Scientist: The target is a Nocardia protein containing a cold-shock domain, and the site spans several of its strands and neighbouring loops.

The target sequence is MAKTTTAQQTESYGTVVWFDAAKGFGFIAPVDRRSIPVFVEFSNIELPGYRTLVAGQAVTFVRSFGRNGVEATRVRPITPG

The starting antibody Fv is VH: EVKLVESGGGLVKPGGSLKLSCAASGFTSRFGPMSWVRQTADKRLEWVASIYGEDYTLYSGSVKGRFTISRDIARNILYLQMSSLRSEDTAMYYCARNKEGSSALGYWGQGTLVTVSA VL: DVVVTQTPLSLPVSLGDQASISCRSSQSELDSDSLTQLEWYLQKPGQSPKLLIYKTSNRASGVPDRFSGSGSGTDFTLKISRVEAEDLGVYYCFQITYYSATFGGGTKLEIK

Modelled complex:
């Protein structure tokens, strides 16, 4: 069972619910339990070069408190192996 | 100009059904989160349901299993299908939409009144 | 699970007074995994609620600087430094956690 404590935050798994590529923000639904989706801004997407997401995309992320409230940070698309 | 207009409220008997609509206009994103919030006669506010993107839905415990939130993305309309209505569902139902880039409910409609009475 | 308690329920003031409204949340055994966002809304007579403050202390567009929000953890406060007639109405806090979104019971700001 993954711990979600603030001091020892581990990466969470999620699915992108929606992302507005033009405005650079969207929401990620954590997969471990149906909960309120987490806001993501393009600046928190860790991709070389092109930083966008698409609905349905699997990602890892970390929850933290940001400028607009709780948001997803260190967002990384998952490449199925 | 940003505008949210609710409709479909009315008088209904306990156990009945009713479908609310909210027409949204003036938003550049069709997928932004939307919610229903209700206000009872004693002025208490209660979050009812939210929809994120096309079909990621969340419900308060008081309505789960009885209400269904949905949306028509192309027409920019939010719906609330209410079933198995009870007297405690009597309220003014507001449509709300998130402030862009935020989780806060930045835009509210005028509300539509639902009365559940025998 | 989360109960949000707002005090006072009624706050009679004279114009020009300072007003202070408290919002306190309960957490079952302090589930510390939850991150909390707190917002304030004002509903003027005959109108829909309007967003006043988001993320505890940020004023929404058009909100005068006489409104200020503060707090952390389970205790939050809205202050109005000089109440004007346009400030009258019912104030609601709204707490968003990982799993829940809950309004406080409201505080009616009214003239003595």
């Amino acid at each position: 069972m993954a711990k979600t404590t603030t001091a020892q935050q581990t990466e969470s798994y999620g699915t992108v619910v929606w992302f507005d590529a033009a405005k650079g923000f969207g929401f990620i639904a954590p997969v471990d339990r149906r909960s309120i989706p987490v806001f993501v801004e393009f600046s928190n997407i860790e991709l070389p070069g092109y930083r966008t997401l698409v609905a349905g995309q699997a990602v890892t992320f970390v929850r933290s408190f940001g400028r607009n409230g709780v948001e997803a940070t260190r967002v990384r698309p998952i490449t199925p192996g | 100009e940003v505008k949210l207009v609710e409709s479909g409220g009315g008088l209904v008997k306990p156990g009945g059904s009713l479908k609310l609509s909210c027409a949204a206009s003036g938003f550049t994103s069709r997928f932004g989160p939307m919610s229903w919030v209700r206000q009872t006669a004693d002025k208490r506010l209660e979050w009812v349901a939210s929809i994120y993107g096309e079909d990621y839905t969340l419900y308060s415990g008081s309505v789960k299993g009885r209400f269904t939130i949905s949306r028509d993305i192309a027409r920019n309309i939010l719906y609330l299908q209410m079933s198995s209505l009870r007297s405690e569902d009597t309220a003014m139902y507001y449509c709300a939409r998130n402030k862009e880039g935020s989780s806060a409910l930045g835009y509210w409609g005028q509300g539509t009144l639902v009365t559940v009475s025998a | 699970d989360v109960v949000v308690t707002q005090t006072p329920l009624s706050l009679p003031v004279s114009l020009g007074d300072q007003a202070s409204i408290s919002c306190r949340s309960s957490q079952s055994e302090l589930d510390s995994d939850s991150l909390t966002q707190l917002e304030w809304y004002l509903q003027k007579p005959g109108q829909s609620p309007k967003l006043l403050i988001y993320k505890t202390s940020n004023r929404a567009s058009g909100v005068p600087d006489r409104f200020s929000g503060s707090g952390s953890g389970t205790d939050f406060t809205l202050k109005i430094s000089r109440v004007e007639a346009e400030d009258l109405g019912v104030y609601y806090c709204f707490q968003i956690t990982y799993y829940s979104a809950t309004f406080g019971g409201g505080t009616k700001l009214e003239i003595k």

Colleague: All structures and binding effects here are computed estimates, untested by experiment. H: and L: mark the antibody's heavy and light chains, and unprefixed residues are the target's. Numbering is sequential along each chain.

Scientist: What does the first round do, with H:p.Gly53Asp, H:p.Tyr56Arg and H:p.Leu58Thr?

Colleague: Predicted binding is much weaker, with no reliable pose. In the starting design, H:Tyr56 rests on Val17, Ala29, Arg34 and Pro37 and hydrogen-bonds to the Ser35 backbone, while H:Leu58 lies along Arg34 to Ile36. Charged and polar replacements may suit that packing poorly.

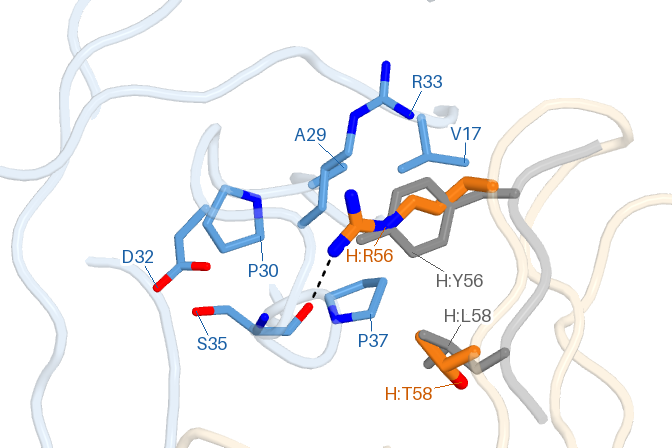
H:p.Tyr56Arg and H:p.Leu58Thr near Val17, Ser35 and Pro37, with old side chains gray, new ones orange and target residues blue. In every panel, a dashed line is a polar contact in that particular model; the text counts only contacts that most of the models share.

Scientist: What about H:p.Phe31Leu, H:p.Tyr52Arg, L:p.Asp33Ser and L:p.Leu35Met?

Colleague: Predicted affinity falls sharply, and the pose is again uncertain. H:Phe31 normally meets Trp18, and H:Tyr52 meets Phe27 and Pro37. Burying arginine against those two nonpolar rings is a plausible cost.

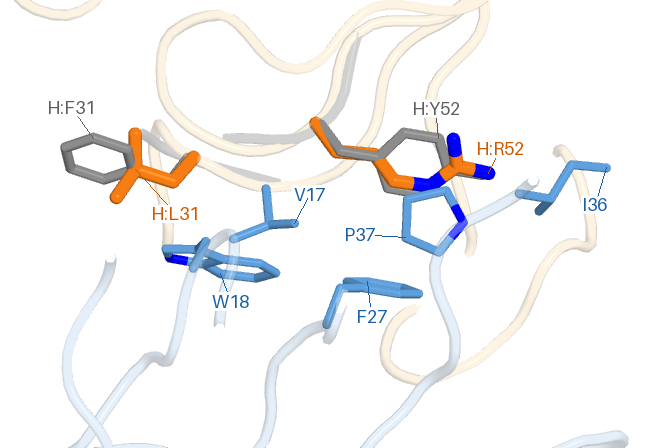
H:p.Tyr52Arg and H:p.Phe31Leu overlaid on the earlier pose, beside Trp18, Phe27 and Pro37.

Scientist: And H:p.Tyr52Phe, L:p.Leu35Met, L:p.Thr97Ser and L:p.Tyr99Leu?

Colleague: Predicted binding is weaker. H:Phe52 keeps the tyrosine's partners and L:Met35 adds Phe65, but L:Leu99 loses the contacts with Arg33 and Ser35. L:Gln37 also loses its hydrogen bond to the Val70 backbone, so the cost may lie in the light chain.

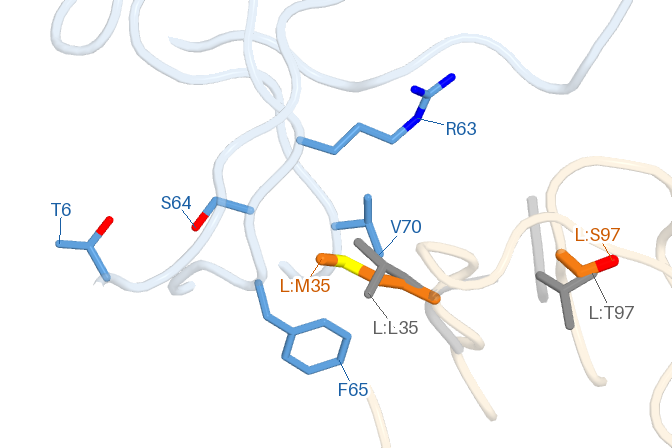
L:p.Leu35Met and L:p.Thr97Ser, with Arg63, Phe65 and Val70.

Scientist: How do H:p.Tyr52Ile, H:p.Tyr56Arg, H:p.Thr57Asp and H:p.Ser102Ala fare?

Colleague: Predicted affinity is far lower, and no dependable pose emerges. Both tyrosine rings flanking Pro37 are gone, which may matter, but any new contacts are unknown.

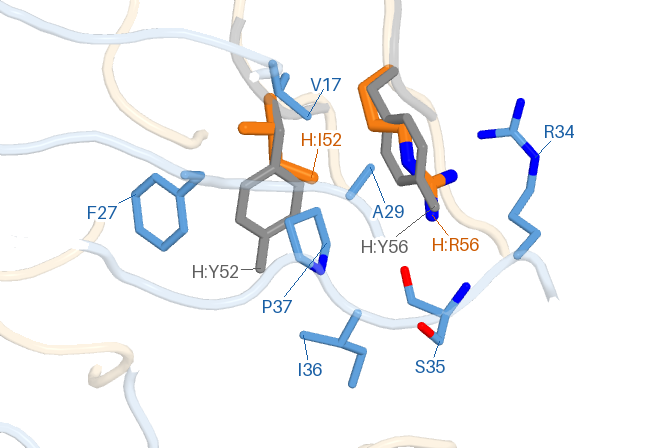
H:p.Tyr56Arg and H:p.Tyr52Ile overlaid on the earlier pose, near Phe27, Arg34 and Pro37.

Scientist: Then H:p.Phe31Ile, H:p.Tyr56Arg, L:p.Leu35His and L:p.Thr97Val?

Colleague: Once more, predicted binding is much weaker and the pose unresolved. H:Arg56 recurs in these heavy losses, perhaps because it puts positive charge beside Arg34, though it never appears alone.

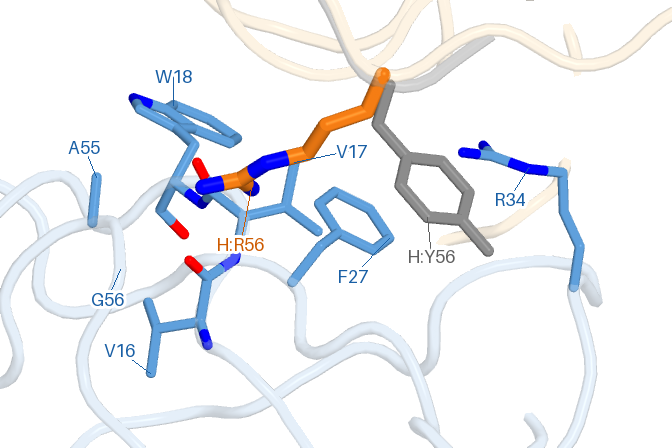
H:p.Tyr56Arg overlaid on the earlier pose, with Val17, Trp18 and Arg34.

Scientist: What happens with H:p.Gly32Ile, H:p.Tyr52Phe and H:p.Gly101Arg?

Colleague: Predicted affinity increases, and this becomes the current lead. Both glycines only graze the target. Now H:Ile32 packs against Trp18 and Phe25, while H:Arg101 lies across Phe25 and Phe39, hydrogen-bonds to the Lys23 backbone and forms a salt bridge with Glu41. Arginine suits an aromatic surface with an acid at its edge. H:Phe52 retains Phe27 and Pro37, so the gain probably comes from the added side chains.

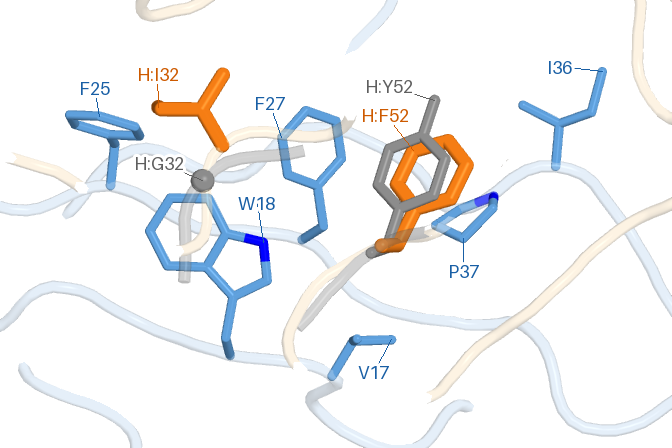
H:p.Tyr52Phe and H:p.Gly32Ile beside Trp18, Phe25, Phe27 and Pro37.

Scientist: On that lead, what do L:p.Asp33His, L:p.Ser34His, L:p.Leu35Phe and L:p.Lys55Gln do?

Colleague: Predicted binding is about the same, so the lead stays. Neither histidine finds a steady partner, L:Phe35 covers Phe65 and Val70 as leucine does, and L:Gln55 adds a hydrogen bond to the Asn68 backbone. This edge seems tolerant.

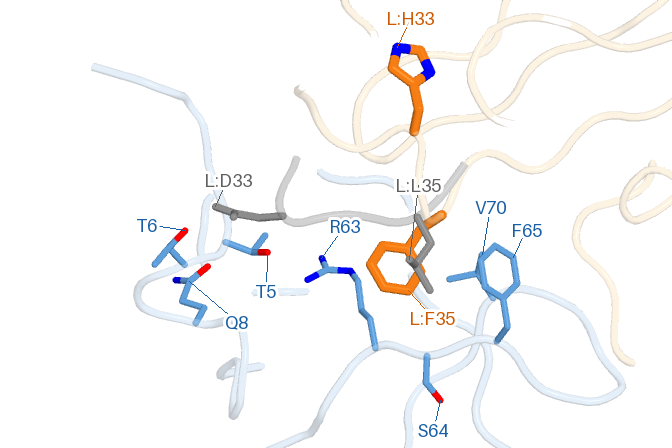
L:p.Leu35Phe and L:p.Asp33His near Arg63, Phe65 and Val70.

Scientist: And a round of H:p.Ser103Leu, L:p.Thr36Ile, L:p.Gln37Thr and L:p.Tyr98Arg?

Colleague: Predicted binding is stronger, and all four carry forward. H:Leu103 reaches Phe27 and Ile36, a hydrophobic pair where serine has no steady contact. L:Arg98 keeps the backbone hydrogen bond with Ile36 and gains a salt bridge to Asp32 and a hydrogen bond to Ser35. These gains apparently outweigh its nearness to the like-charged Arg63 and the loss of L:Gln37's bond to Val70.

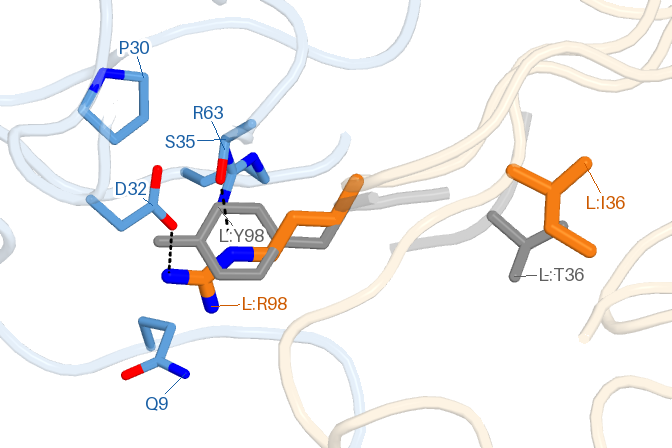
L:p.Tyr98Arg and L:p.Thr36Ile, with Asp32, Ser35 and Arg63.

Scientist: How about L:p.Thr37Ile, L:p.Lys55Gln and L:p.Ile96Val?

Colleague: Predicted affinity is essentially unchanged, and none is kept. L:Ile37 sits more firmly on Val70, L:Gln55 retains Asn68 and Gly69, and L:Val96 still meets Ile36.

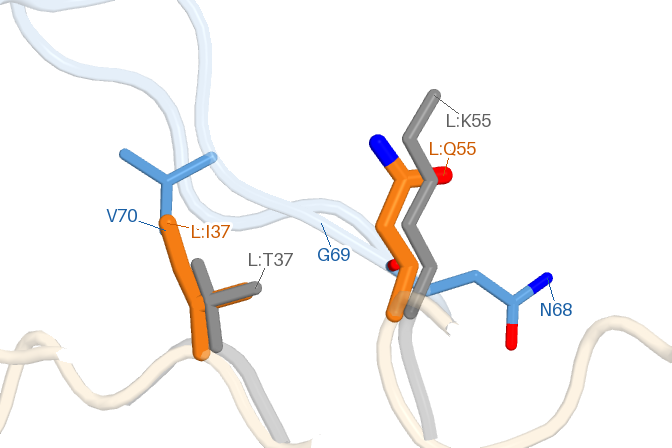
L:p.Lys55Gln and L:p.Thr37Ile beside Asn68, Gly69 and Val70.

Scientist: What comes of H:p.Ser29Lys, H:p.Tyr56His and L:p.Thr37Asn?

Colleague: Predicted affinity decreases. H:Lys29 turns a hydrogen bond with Asp20 into a salt bridge, but H:His56 loses the bond to the Ser35 backbone while keeping the packing. Histidine may be too short to do both. H:Ile32 also slips off Phe25.

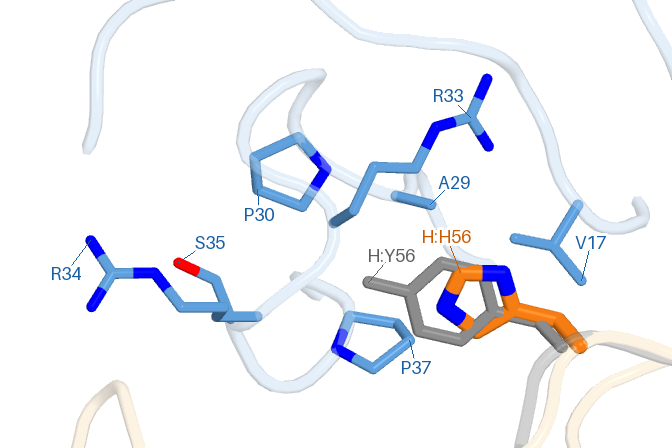
H:p.Tyr56His among Val17, Ala29, Ser35 and Pro37.

Scientist: And H:p.Ser29Pro, H:p.Phe52Met and L:p.Leu35Thr?

Colleague: These give weaker predicted binding. H:Pro29 has no hydroxyl for Asp20, H:Met52 holds Pro37 but loses Phe27, and the shorter L:Thr35 gives up Ser64 and Phe65 and only brushes Val70. Each removes contact, so they may share the cost.

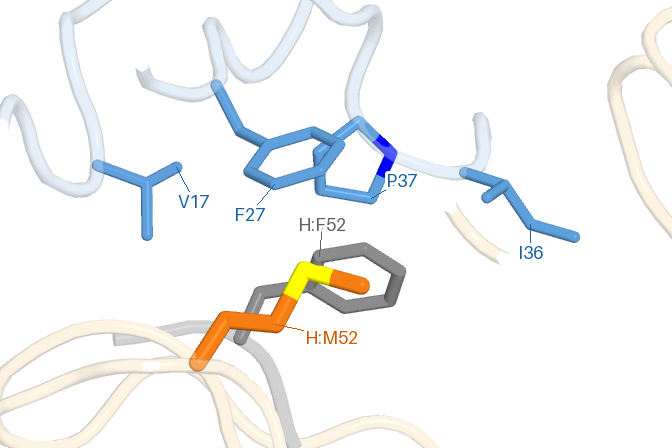
H:p.Phe52Met beside Phe27 and Pro37.

Scientist: What about H:p.Phe31Trp, H:p.Leu58Phe, H:p.Leu103Phe and L:p.Ser32Glu?

Colleague: Predicted affinity is lower. H:Trp31 gains no partner beyond Trp18, H:Phe58 loses Ile36, and H:Phe103 loses Phe27. L:Ile96 comes off Ile36 too. Rigid rings may fit around Ile36 less well than the leucines do.

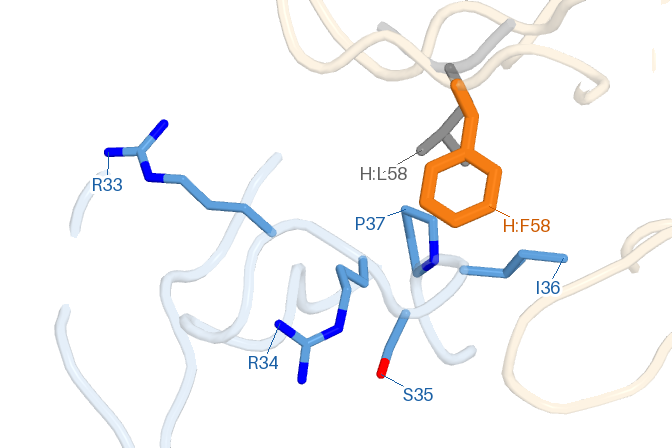
H:p.Leu58Phe near Arg34, Ser35 and Ile36.

Scientist: Then H:p.Gly53Pro, H:p.Tyr56Asp and H:p.Leu103Tyr?

Colleague: Predicted binding is far weaker, without a trustworthy pose. Proline could distort the loop, aspartate is ill suited to Val17, Ala29 and Pro37, and tyrosine may crowd Phe27 and Ile36. Their effects cannot be separated.

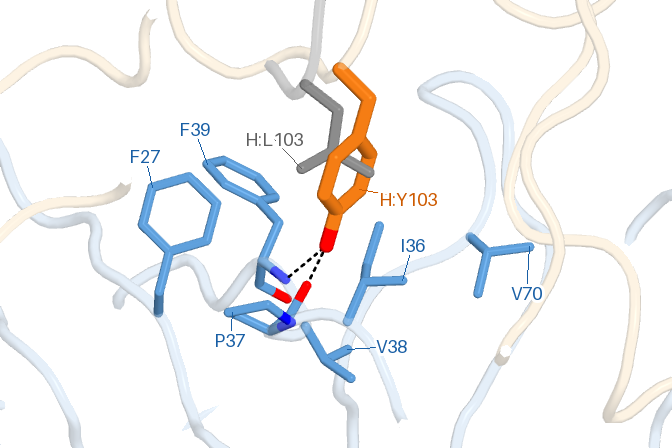
H:p.Leu103Tyr with Phe27, Ile36 and Phe39.

Scientist: How do H:p.Ser29Met, H:p.Gly53Leu, L:p.Ser32Glu and L:p.Ala101Val turn out?

Colleague: Predicted affinity decreases steeply. H:Leu53 gains packing with Val17 and L:Val101 with Ile36, but H:Met29 loses Asp20, H:Ile32 leaves Trp18 and Phe25, and H:Pro33 leaves Phe27. A side chain at H:53 may push the antibody off the aromatic face.

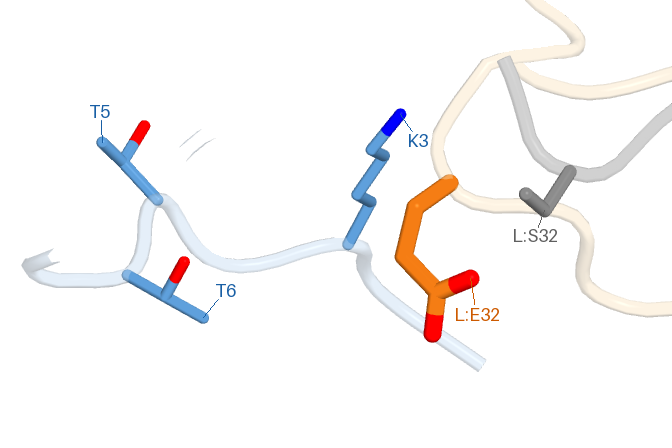
L:p.Ser32Glu with Lys3, Thr5 and Thr6.

Scientist: And H:p.Leu58Ile, L:p.Ser32Thr and L:p.Asp33Pro?

Colleague: There is no clear change in predicted binding, and the lead stands. H:Ile58 keeps Ile36 but drops Arg34 and Ser35, and L:Pro33 gives up a salt bridge with Arg63. Those lost contacts appear dispensable.

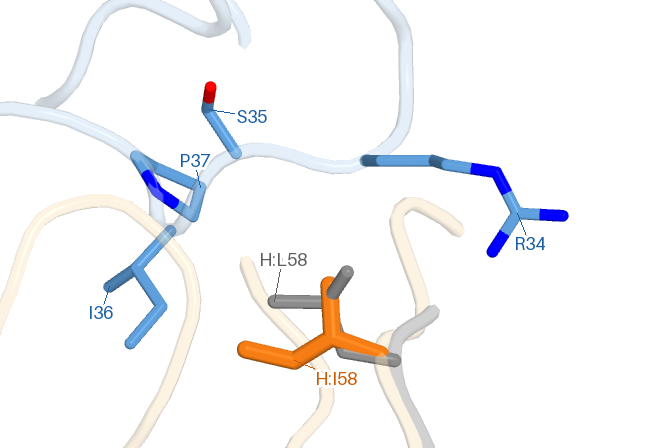
H:p.Leu58Ile beside Arg34, Ser35 and Ile36.

Scientist: What do H:p.Phe31Gly and L:p.Thr97Ser do?

Colleague: Predicted affinity is higher, making this the current lead. H:Gly31 only skims Trp18, but H:Ser29 now packs against it, and L:Ser97 remains marginal at Ile36. Glycine may let the heavy-chain loop settle differently. With several light-chain contacts also lost, the contacts do not fully explain the gain.

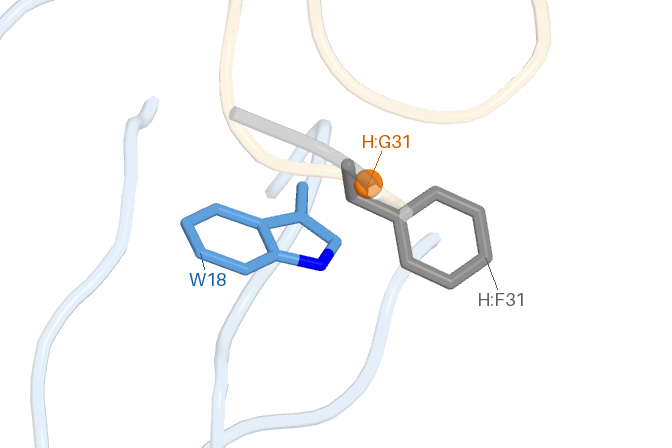
H:p.Phe31Gly beside Trp18.

Scientist: How about L:p.Tyr99Asn and L:p.Ser100Asn?

Colleague: Predicted affinity holds level, and neither is kept. L:Asn99 trades packing with Arg34 and Ser35 for glancing contact, and L:Asn100, like serine, hardly reaches Ile36. The ring at L:99 seems unnecessary in this lead.

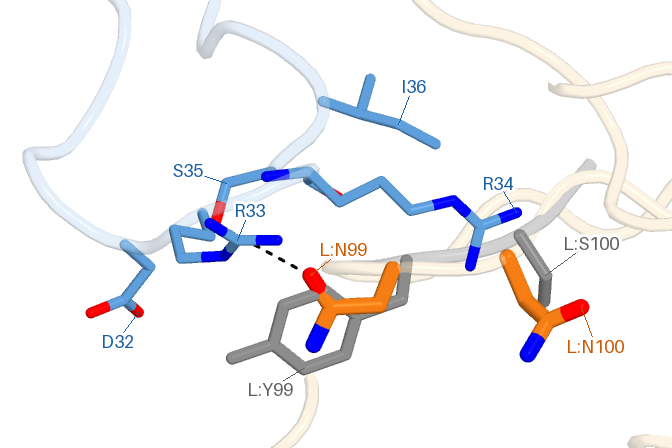
L:p.Tyr99Asn and L:p.Ser100Asn along the loop from Asp32 to Ile36.

Scientist: And H:p.Arg101Gly, L:p.Thr37Ile and L:p.Arg98Lys?

Colleague: Predicted binding is weaker. H:Gly101 forfeits the Glu41 salt bridge, the Lys23 hydrogen bond and most contact with Phe25 and Phe39. L:Lys98 keeps the backbone bond to Ile36, and L:Ile37 loosens contact with Gly69. Losing H:Arg101 is the likeliest cause, though it is not isolated.

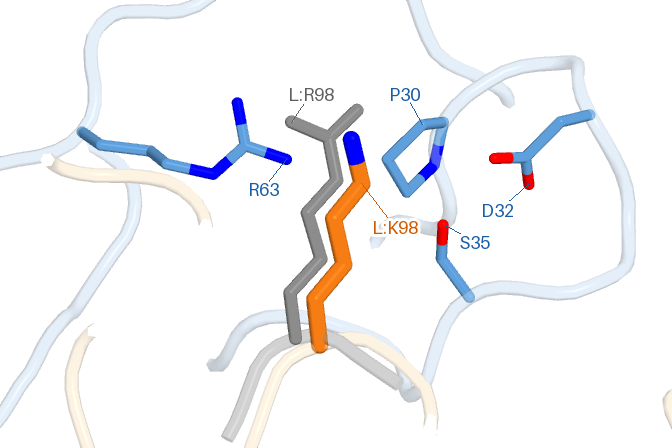
L:p.Arg98Lys with Asp32, Ser35 and Arg63.

Scientist: Which design is best overall?

Colleague: The lead from round sixteen, with a confidently modelled interface and much stronger predicted binding than the start. It carries H:p.Phe31Gly, H:p.Gly32Ile, H:p.Tyr52Phe, H:p.Gly101Arg, H:p.Ser103Leu, L:p.Thr36Ile, L:p.Gln37Thr, L:p.Thr97Ser and L:p.Tyr98Arg.

Its sequence is VH: EVKLVESGGGLVKPGGSLKLSCAASGFTSRGIPMSWVRQTADKRLEWVASIFGEDYTLYSGSVKGRFTISRDIARNILYLQMSSLRSEDTAMYYCARNKERSLALGYWGQGTLVTVSA VL: DVVVTQTPLSLPVSLGDQASISCRSSQSELDSDSLITLEWYLQKPGQSPKLLIYKTSNRASGVPDRFSGSGSGTDFTLKISRVEAEDLGVYYCFQISRYSATFGGGTKLEIK

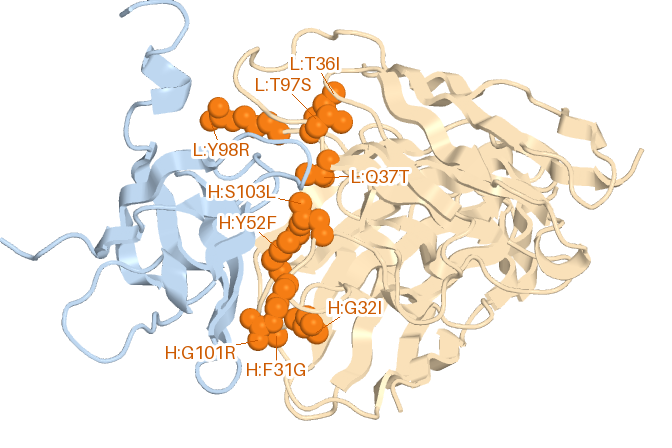
The whole final complex, with the target pale blue, the antibody pale orange and side chains that differ from the start as orange spheres.

Scientist: So what does this target want from a binder?

Colleague: The predictions favor covering its exposed hydrophobic surface: isoleucine at H:32 on Trp18, phenylalanine at H:52 on Phe27 and Pro37, and leucine at H:103 between Phe27 and Ile36. They favor tyrosine at H:56, which both packs and bonds to the Ser35 backbone, and leucine or isoleucine at H:58 against Ile36.

Around that core, they favor arginine at H:101 reaching over Phe25 and Phe39 to Glu41, serine at H:29 for Asp20, glycine at H:31 and H:53, and the backbone bond from L:98 to Ile36. Most other light-chain contacts look more forgiving.

They disfavor charge at H:52 or H:56, any tested replacement of H:Gly53, and aromatic rings at H:58 or H:103. Since the mutations come in groups, each single-position preference remains an inference.